# Designing a minibinder against the SecB chaperone

The target is SecB from Bacteroidota, a bacterial chaperone that holds proteins unfolded ahead of export.

Target sequence: MSNPSTSNIQFESFSVRESHIKFNEPGKYKINIQFTPKGYIFINLNQFHLKLDVNIKDAEDKFEIKLSTISVFTYPEEASVDEYKQSLFILNAPAIVFPYIRAYISSLTALSGMPTLTLPTLNMANLGEELKANLSEVLD

Starting binder, 75 residues: SETLLMQLGPGVKVYLRRDKDGKIFLIIDVELENPQGEIDKARLEEVIPKDMSRAEIEAKGVKLVNAIIKVMRGQ

Modelled complex:
Amino acid sequence: MSNPSTSNIQFESFSVRESHIKFNEPGKYKINIQFTPKGYIFINLNQFHLKLDVNIKDAEDKFEIKLSTISVFTYPEEASVDEYKQSLFILNAPAIVFPYIRAYISSLTALSGMPTLTLPTLNMANLGEELKANLSEVLD
Amino acid sequence: SETLLMQLGPGVKVYLRRDKDGKIFLIIDVELENPQGEIDKARLEEVIPKDMSRAEIEAKGVKLVNAIIKVMRGQ
């Protein structure tokens, strides 16, 4: 008997390893945001590490924000990694992390005296497909 | 090129840089060890008025350093 309710991931941590904010000019901003996702599946540890790099840039180069983030998840020993690569790792994990990225950007811009940035609604399906193409299995 | 204005601690540095357009940037570089023993890095570059005094620049640098460290430690 396999109960689907036991197929999940546990969020363990979110870290911003590097951040760079450059404020060249005040004014109204027309923002563009780009994510660069990579995923690392540590088979012997039952861990999934999501590397989610973010570039937020004004169309007229009035500011730029770059983040390098790492989030750690654990998953059940009995989990099917092949199934998780098609679902939880590429859709649920990014969805869990995104609010933390939003909060970090809001905190950073507020402390630097910039106007609060509102992140646009993102197409999570496109991010998931890019992440799926950038998954790696790590054996220790 | 960047000119060191202040070093407020290990891995905590404040610079000034004039770019090719004559804009002056206040630059904050912070490196902190996280609970896992890894080095997290943050860099802020902010354009400042040309007529800002050295005392004002230094005060702003201290405030930004403290603010950035607070954000980094809150993760």
């Amino acid at each position: 008997m396999s109960n689907p309710s036991t197929s999940n991931i546990q969020f363990e941590s979110f870290s911003v390893r590097e951040s760079h904010i450059k404020f060249n000019e005040p004014g109204k901003y027309k923002i563009n945001i780009q994510f660069t996702p990579k995923g690392y599946i540590f088979i012997n540890l039952n861990q999934f590490h999501l590397k989610l790099d973010v570039n937020i840039k004004d169309a007229e180069d009035k500011f730029e924000i770059k983040l390098s983030t790492i989030s750690v998840f654990t998953y059940p020993e009995e989990a099917s990694v092949d199934e998780y690569k098609q679902s939880l790792f590429i859709l649920n994990a990014p969805a869990i992390v995104f609010p933390y990225i939003r909060a970090y950007i809001s905190s950073l811009t507020a402390l630097s005296g910039m106007p609060t940035l509102t992140l646009p609604t993102l197409n999570m399906a496109n991010l998931g497909e890019e992440l799926k193409a950038n998954l790696s299995e790590v054996l220790d | 090129s960047e000119t060191l204005l202040m070093q407020l601690g290990p891995g905590v540095k404040v610079y000034l840089r004039r770019d090719k357009d004559g804009k002056i940037f206040l630059i904050i570089d912070v490196e902190l060890e996280n609970p896992q023993g890894e080095i997290d890095k943050a860099r802020l570059e902010e354009v400042i008025p040309k007529d800002m005094s050295r005392a004002e620049i230094e005060a702003k640098g201290v405030k930004l350093v403290n603010a950035i460290i607070k954000v980094m430690r809150g993760q």

The site comprises a target strand running through Ser13 to Phe23, the loop from Asn24 to Pro26, and a helix bearing Tyr104, Ser107, Leu108, Leu111 and Ser112. The binder's fourth strand pairs with the target strand through backbone hydrogen bonds, while its helix rests against the target helix. All structures and binding outcomes here come from computation, and none is measured. Each variant is compared with the baseline, the best design up to that point.

## 1. What does Glu45Arg do on the binder's fourth strand?

Computed binding goes down sharply. Glu45 hydrogen-bonds to target His20, lies against His20 and Lys22, and pairs its backbone with Ile21 and Phe23. The variant docks differently, with Arg45 forming a salt bridge to target Glu137 and touching Leu139. A positive charge probably sits poorly beside Lys22.

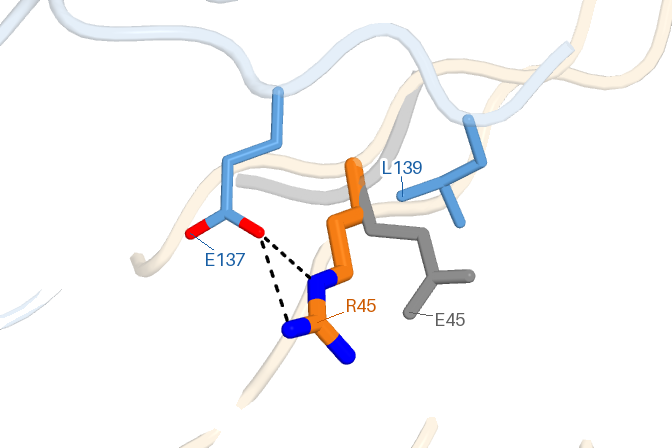
Glu45Arg near target Glu137 and Leu139, with the old binder laid onto the new pose, the old side chain gray, the new one orange and target residues blue. Dashes in these pictures mark polar contacts in a single prediction; the text follows the consensus of the predictions, so the two can differ.

## 2. How does Leu44Trp fare one position earlier?

Computed binding goes up, and this variant becomes the baseline. Leu44 rests only on target Ile21, whereas tryptophan also reaches Phe23 and Ser112. Its broad ring appears to cover more of the largely hydrophobic surface between the target's strand and helix, outweighing a lost contact between binder Phe25 and target Lys22.

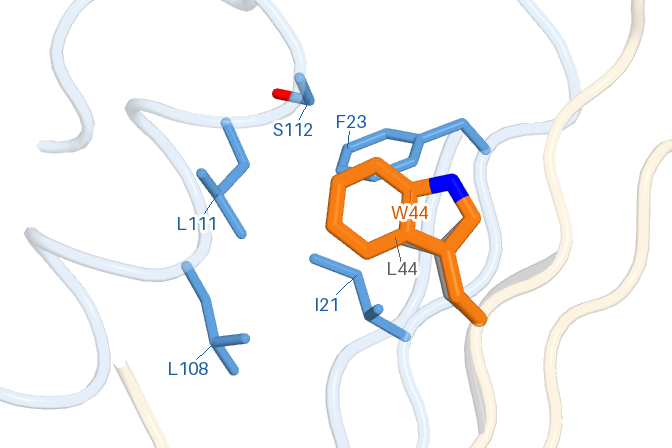
Leu44Trp with target Ile21, Phe23, Leu108, Leu111 and Ser112.

## 3. What comes of Ala42Ser on the same strand?

Computed binding stays about level. Alanine only grazes target Ser19, and serine forms a hydrogen bond with it. Such a bond may merely replace one with water. The baseline keeps alanine.

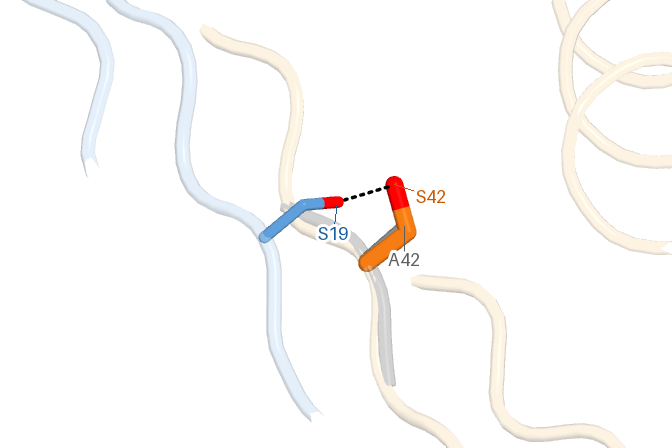
Ala42Ser with target Ser19.

## 4. What happens with Asp40Gln?

There is little change in computed binding, so Asp40 stays. Aspartate forms a salt bridge with target Arg17, while glutamine hydrogen-bonds to Ser15 and the Val16 backbone. Binder Ile39 also loses its backbone bond to Arg17. The gains and losses seem to cancel.

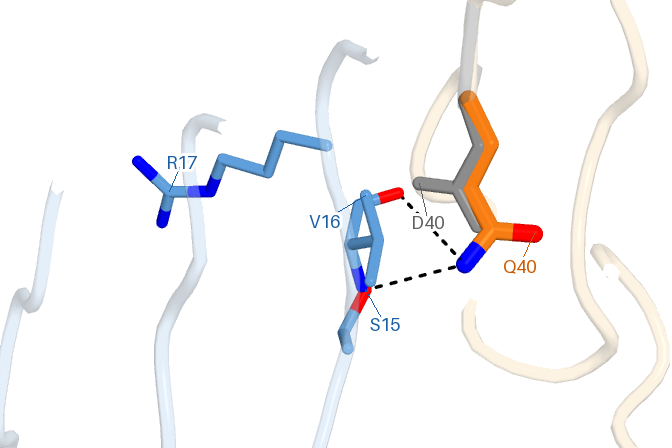
Asp40Gln with target Ser15, Val16 and Arg17.

## 5. How does Val47Arg play out at the strand's far end?

Computed binding holds steady, and valine is retained. Both residues pair with the backbone of target Phe23 and lean on Asn24. Arginine adds a salt bridge to Glu25, but charge pairs exposed to water often contribute little, which may apply here.

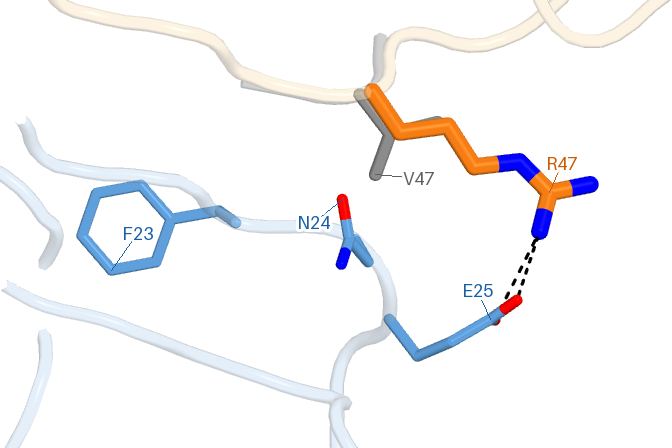
Val47Arg with target Phe23, Asn24 and Glu25.

## 6. What is the effect of Glu38Phe?

Computed binding hardly moves, and the substitution is set aside. Phenylalanine lies against target Arg17 as glutamate does, but the salt bridge goes, along with the backbone bond from binder Ile39. An aromatic ring against arginine may compensate, or the bridge may matter little.

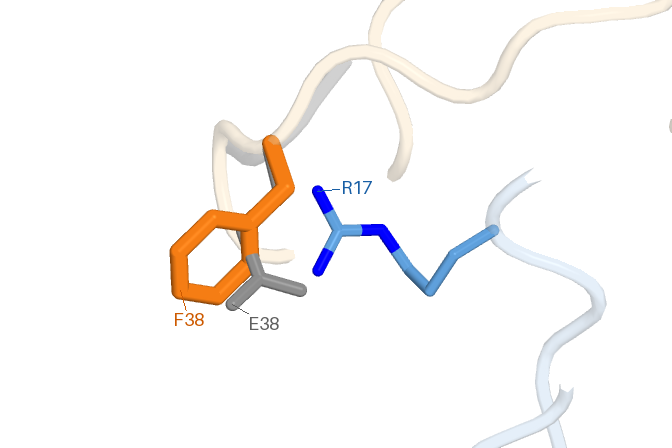
Glu38Phe with target Arg17.

## 7. What does Ala67Phe do in the binder's helix?

It sends computed binding far down, so alanine stays. Ala67 touches target Leu111. Phenylalanine touches Ser107 as well, but binder Val71 loses its own contact with Ser107. The ring probably wedges the helices apart.

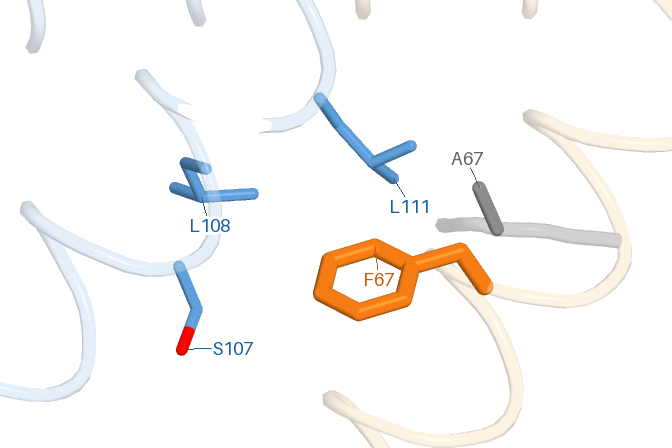
Ala67Phe with target Ser107, Leu108 and Leu111.

## 8. How does Trp44Phe compare?

Computed binding is much the same, and tryptophan remains. Phenylalanine keeps the contacts with target Ile21, Phe23 and Ser112 and adds Leu111. Both rings outdo the original leucine, suggesting that broad aromatic coverage matters more than the particular ring.

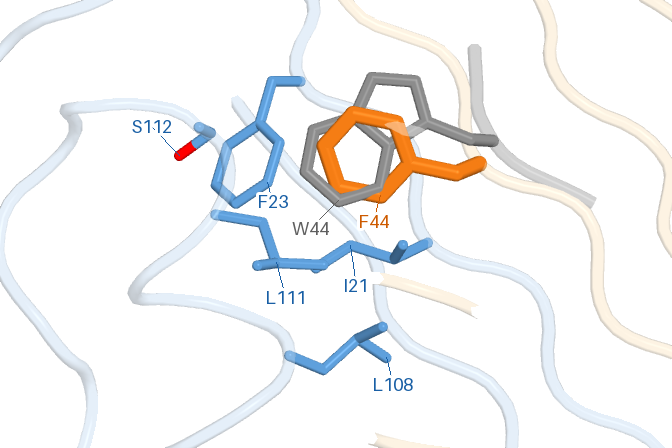
Trp44Phe with target Ile21, Phe23, Leu108, Leu111 and Ser112.

## 9. What follows from Glu45Gly?

Computed binding goes down steeply, and the variant is discarded. No reliable docking arrangement emerges, so its contacts are unknown. Glycine has no side chain to meet target His20 or Lys22, and its flexibility may loosen the strand where it pairs with Ile21 and Phe23.

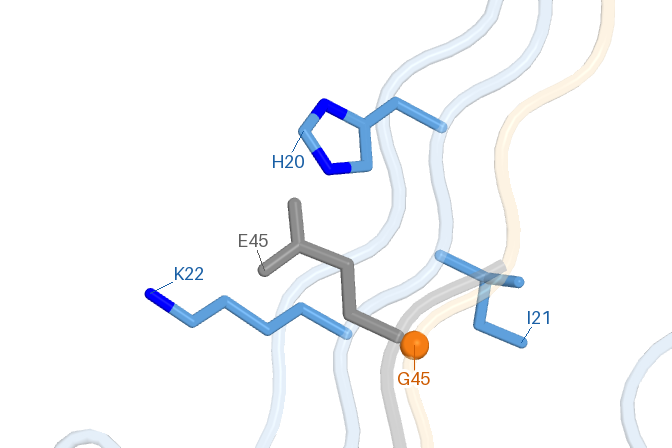
Glu45Gly with target His20, Ile21 and Lys22, the variant laid onto the earlier design's pose.

## 10. What about Phe25Tyr on the binder's third strand?

This leaves computed binding essentially unchanged. Phenylalanine rests on target Asn24, while tyrosine hydrogen-bonds to it and touches Lys22. As at position 42, an added hydroxyl finds a partner without evident benefit. Phe25 is kept.

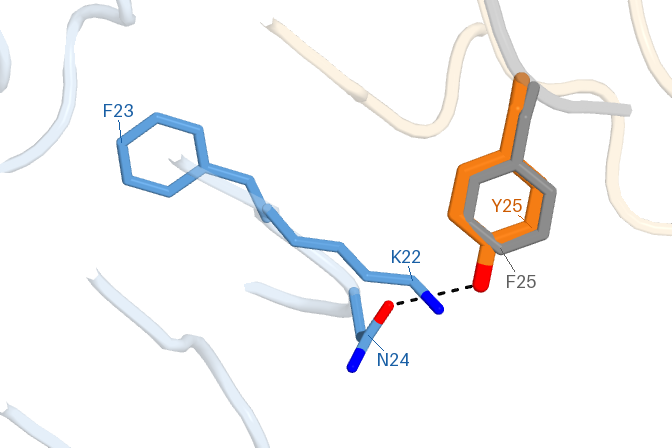
Phe25Tyr with target Lys22, Phe23 and Asn24.

## 11. How does Glu45Gln turn out?

Computed binding goes down, though less than with arginine or glycine, and glutamate stays. Glutamine preserves the backbone pairing and the contact with target Lys22 but loses the hydrogen bond to His20. Since the two side chains are nearly the same size, that bond and the negative charge near Lys22 are the likely difference.

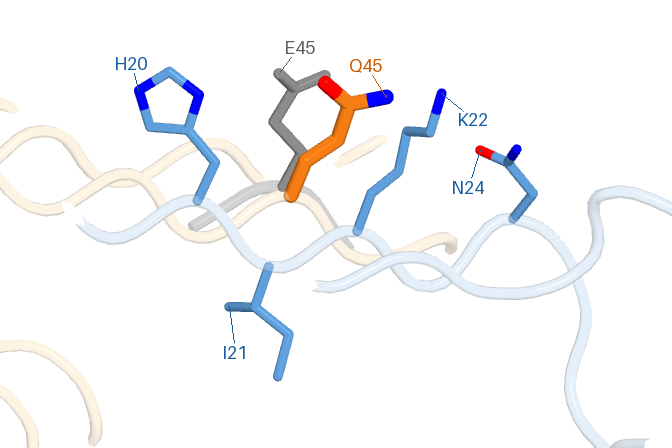
Glu45Gln with target His20, Ile21, Lys22 and Asn24.

## 12. What does Lys23Ser do on the third strand?

Computed binding shows no real shift. In this baseline, binder Lys23 only brushes target Asn24, and serine makes no lasting contact, so there seems little to lose. Lysine is carried forward.

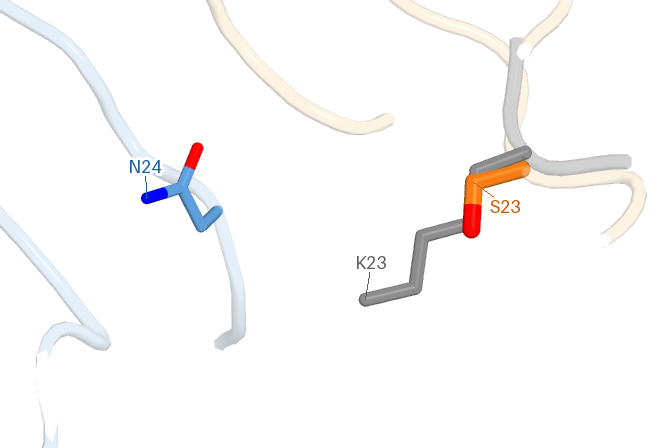
Lys23Ser with target Asn24.

## 13. What is the result of Ala67Gly?

Computed binding goes up by a large margin, making this the new baseline. Alanine presses on target Leu111, whereas glycine scarcely reaches it. Glycine usually destabilizes helices, but removing the methyl group may let this one settle closer, which also fits the result with phenylalanine.

In this design, binder Leu64 meets Leu111, Val71 meets Leu108, and Trp44 reaches both leucines. Binder Glu45 also lies against His20 again.

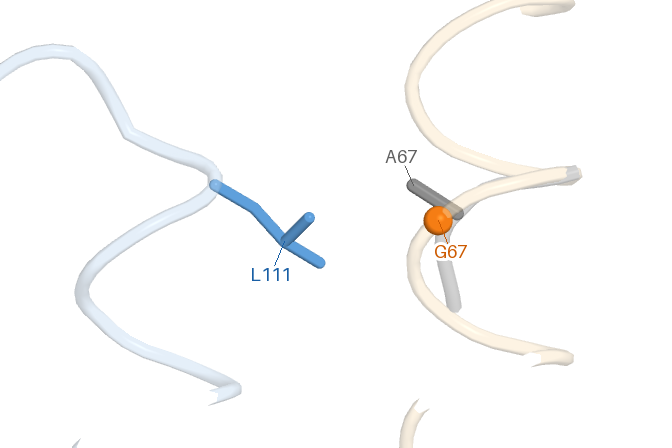
Ala67Gly with target Leu111.

## 14. How does Asp40Leu fare?

Computed binding neither rises nor falls appreciably, and aspartate remains. Leucine still lies against target Arg17 but gives up the salt bridge and a hydrogen bond to Ser15, which binder Glu38 now bonds to instead. Together with the glutamine variant, this suggests the charge at position 40 is dispensable.

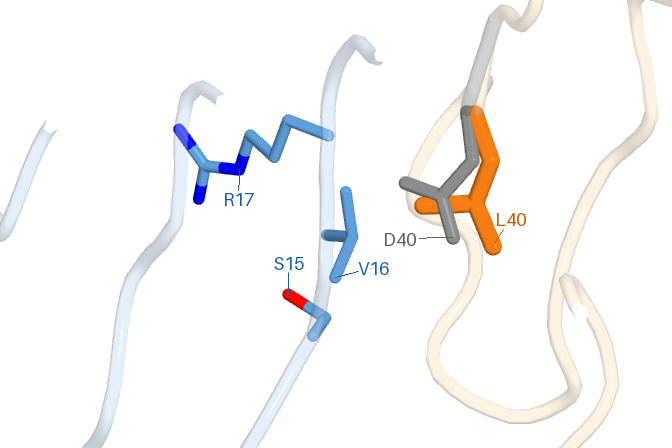
Asp40Leu with target Ser15, Val16 and Arg17.

## 15. What happens with Glu46Arg?

Down goes computed binding, by a wide margin, so Glu46 stays. Both side chains rest on target Phe23, and arginine adds a hydrogen bond to the Ser112 backbone. Meanwhile, binder Lys23 loses its links to target Asn24 and Glu25. The charge reversal may disturb this end of the interface, but the contacts do not clearly explain so large a drop.

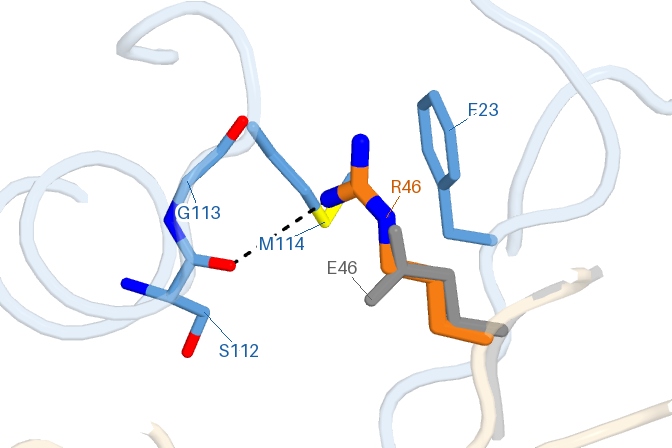
Glu46Arg with target Phe23, Ser112, Gly113 and Met114.

## 16. What comes of Lys23Tyr?

Computed binding goes down heavily, and lysine is kept. In this baseline, binder Lys23 hydrogen-bonds to the backbone of target Asn24 and forms a salt bridge with Glu25. With tyrosine, no dependable placement is found. Serine is tolerated in the earlier baseline, so the ring's bulk may be responsible, or the lysine may matter more alongside Gly67.

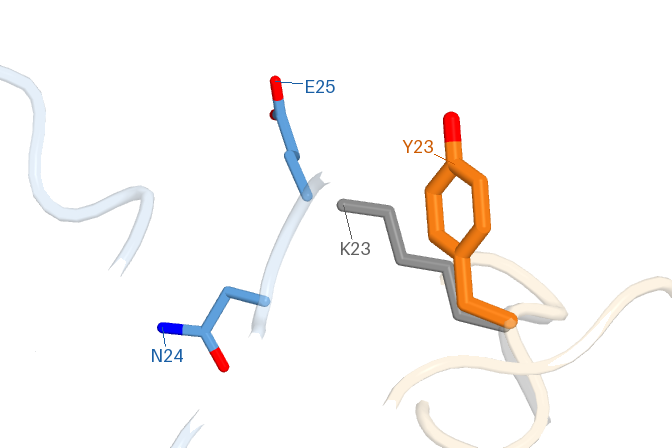
Lys23Tyr with target Asn24 and Glu25, the variant laid onto the earlier design's pose.

## Which design comes out best?

The best design carries Leu44Trp and Ala67Gly. Its computed binding is far above that of the starting binder, and its interface is predicted with confidence.

Final sequence: SETLLMQLGPGVKVYLRRDKDGKIFLIIDVELENPQGEIDKARWEEVIPKDMSRAEIEAKGVKLVNGIIKVMRGQ

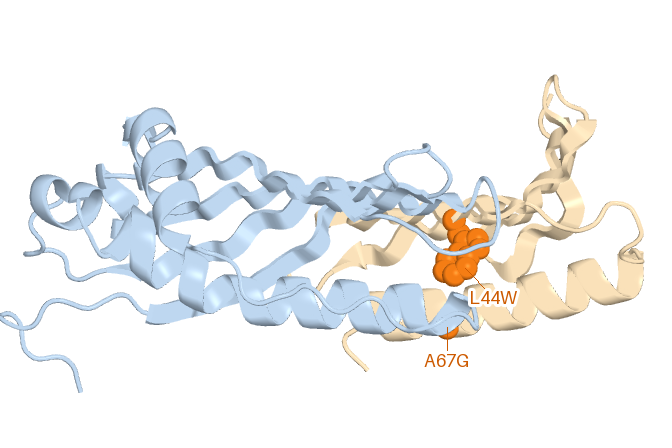
The final complex, with the target pale blue, the binder pale orange and the side chains that differ from the start as orange spheres.

## What does this target want from a binder?

The predictions favor a strand whose residues 41, 43, 45 and 47 pair with the target backbone from Arg17 to Phe23. Along it, they favor an aromatic ring at 44 to cover target Ile21, Phe23 and the adjoining helix, and glutamate at 45 facing His20 and Lys22. In the binder's helix, they favor glycine at 67, with hydrophobic Leu64 and Val71 meeting the target's leucines.

Binder positions 25, 38, 40, 42 and 47 tolerate the substitutions tried, and new hydrogen bonds or salt bridges there bring no clear predicted gain. The changes to avoid, according to the predictions, are added bulk at 67, replacing Glu45, arginine at 46 and tyrosine at 23.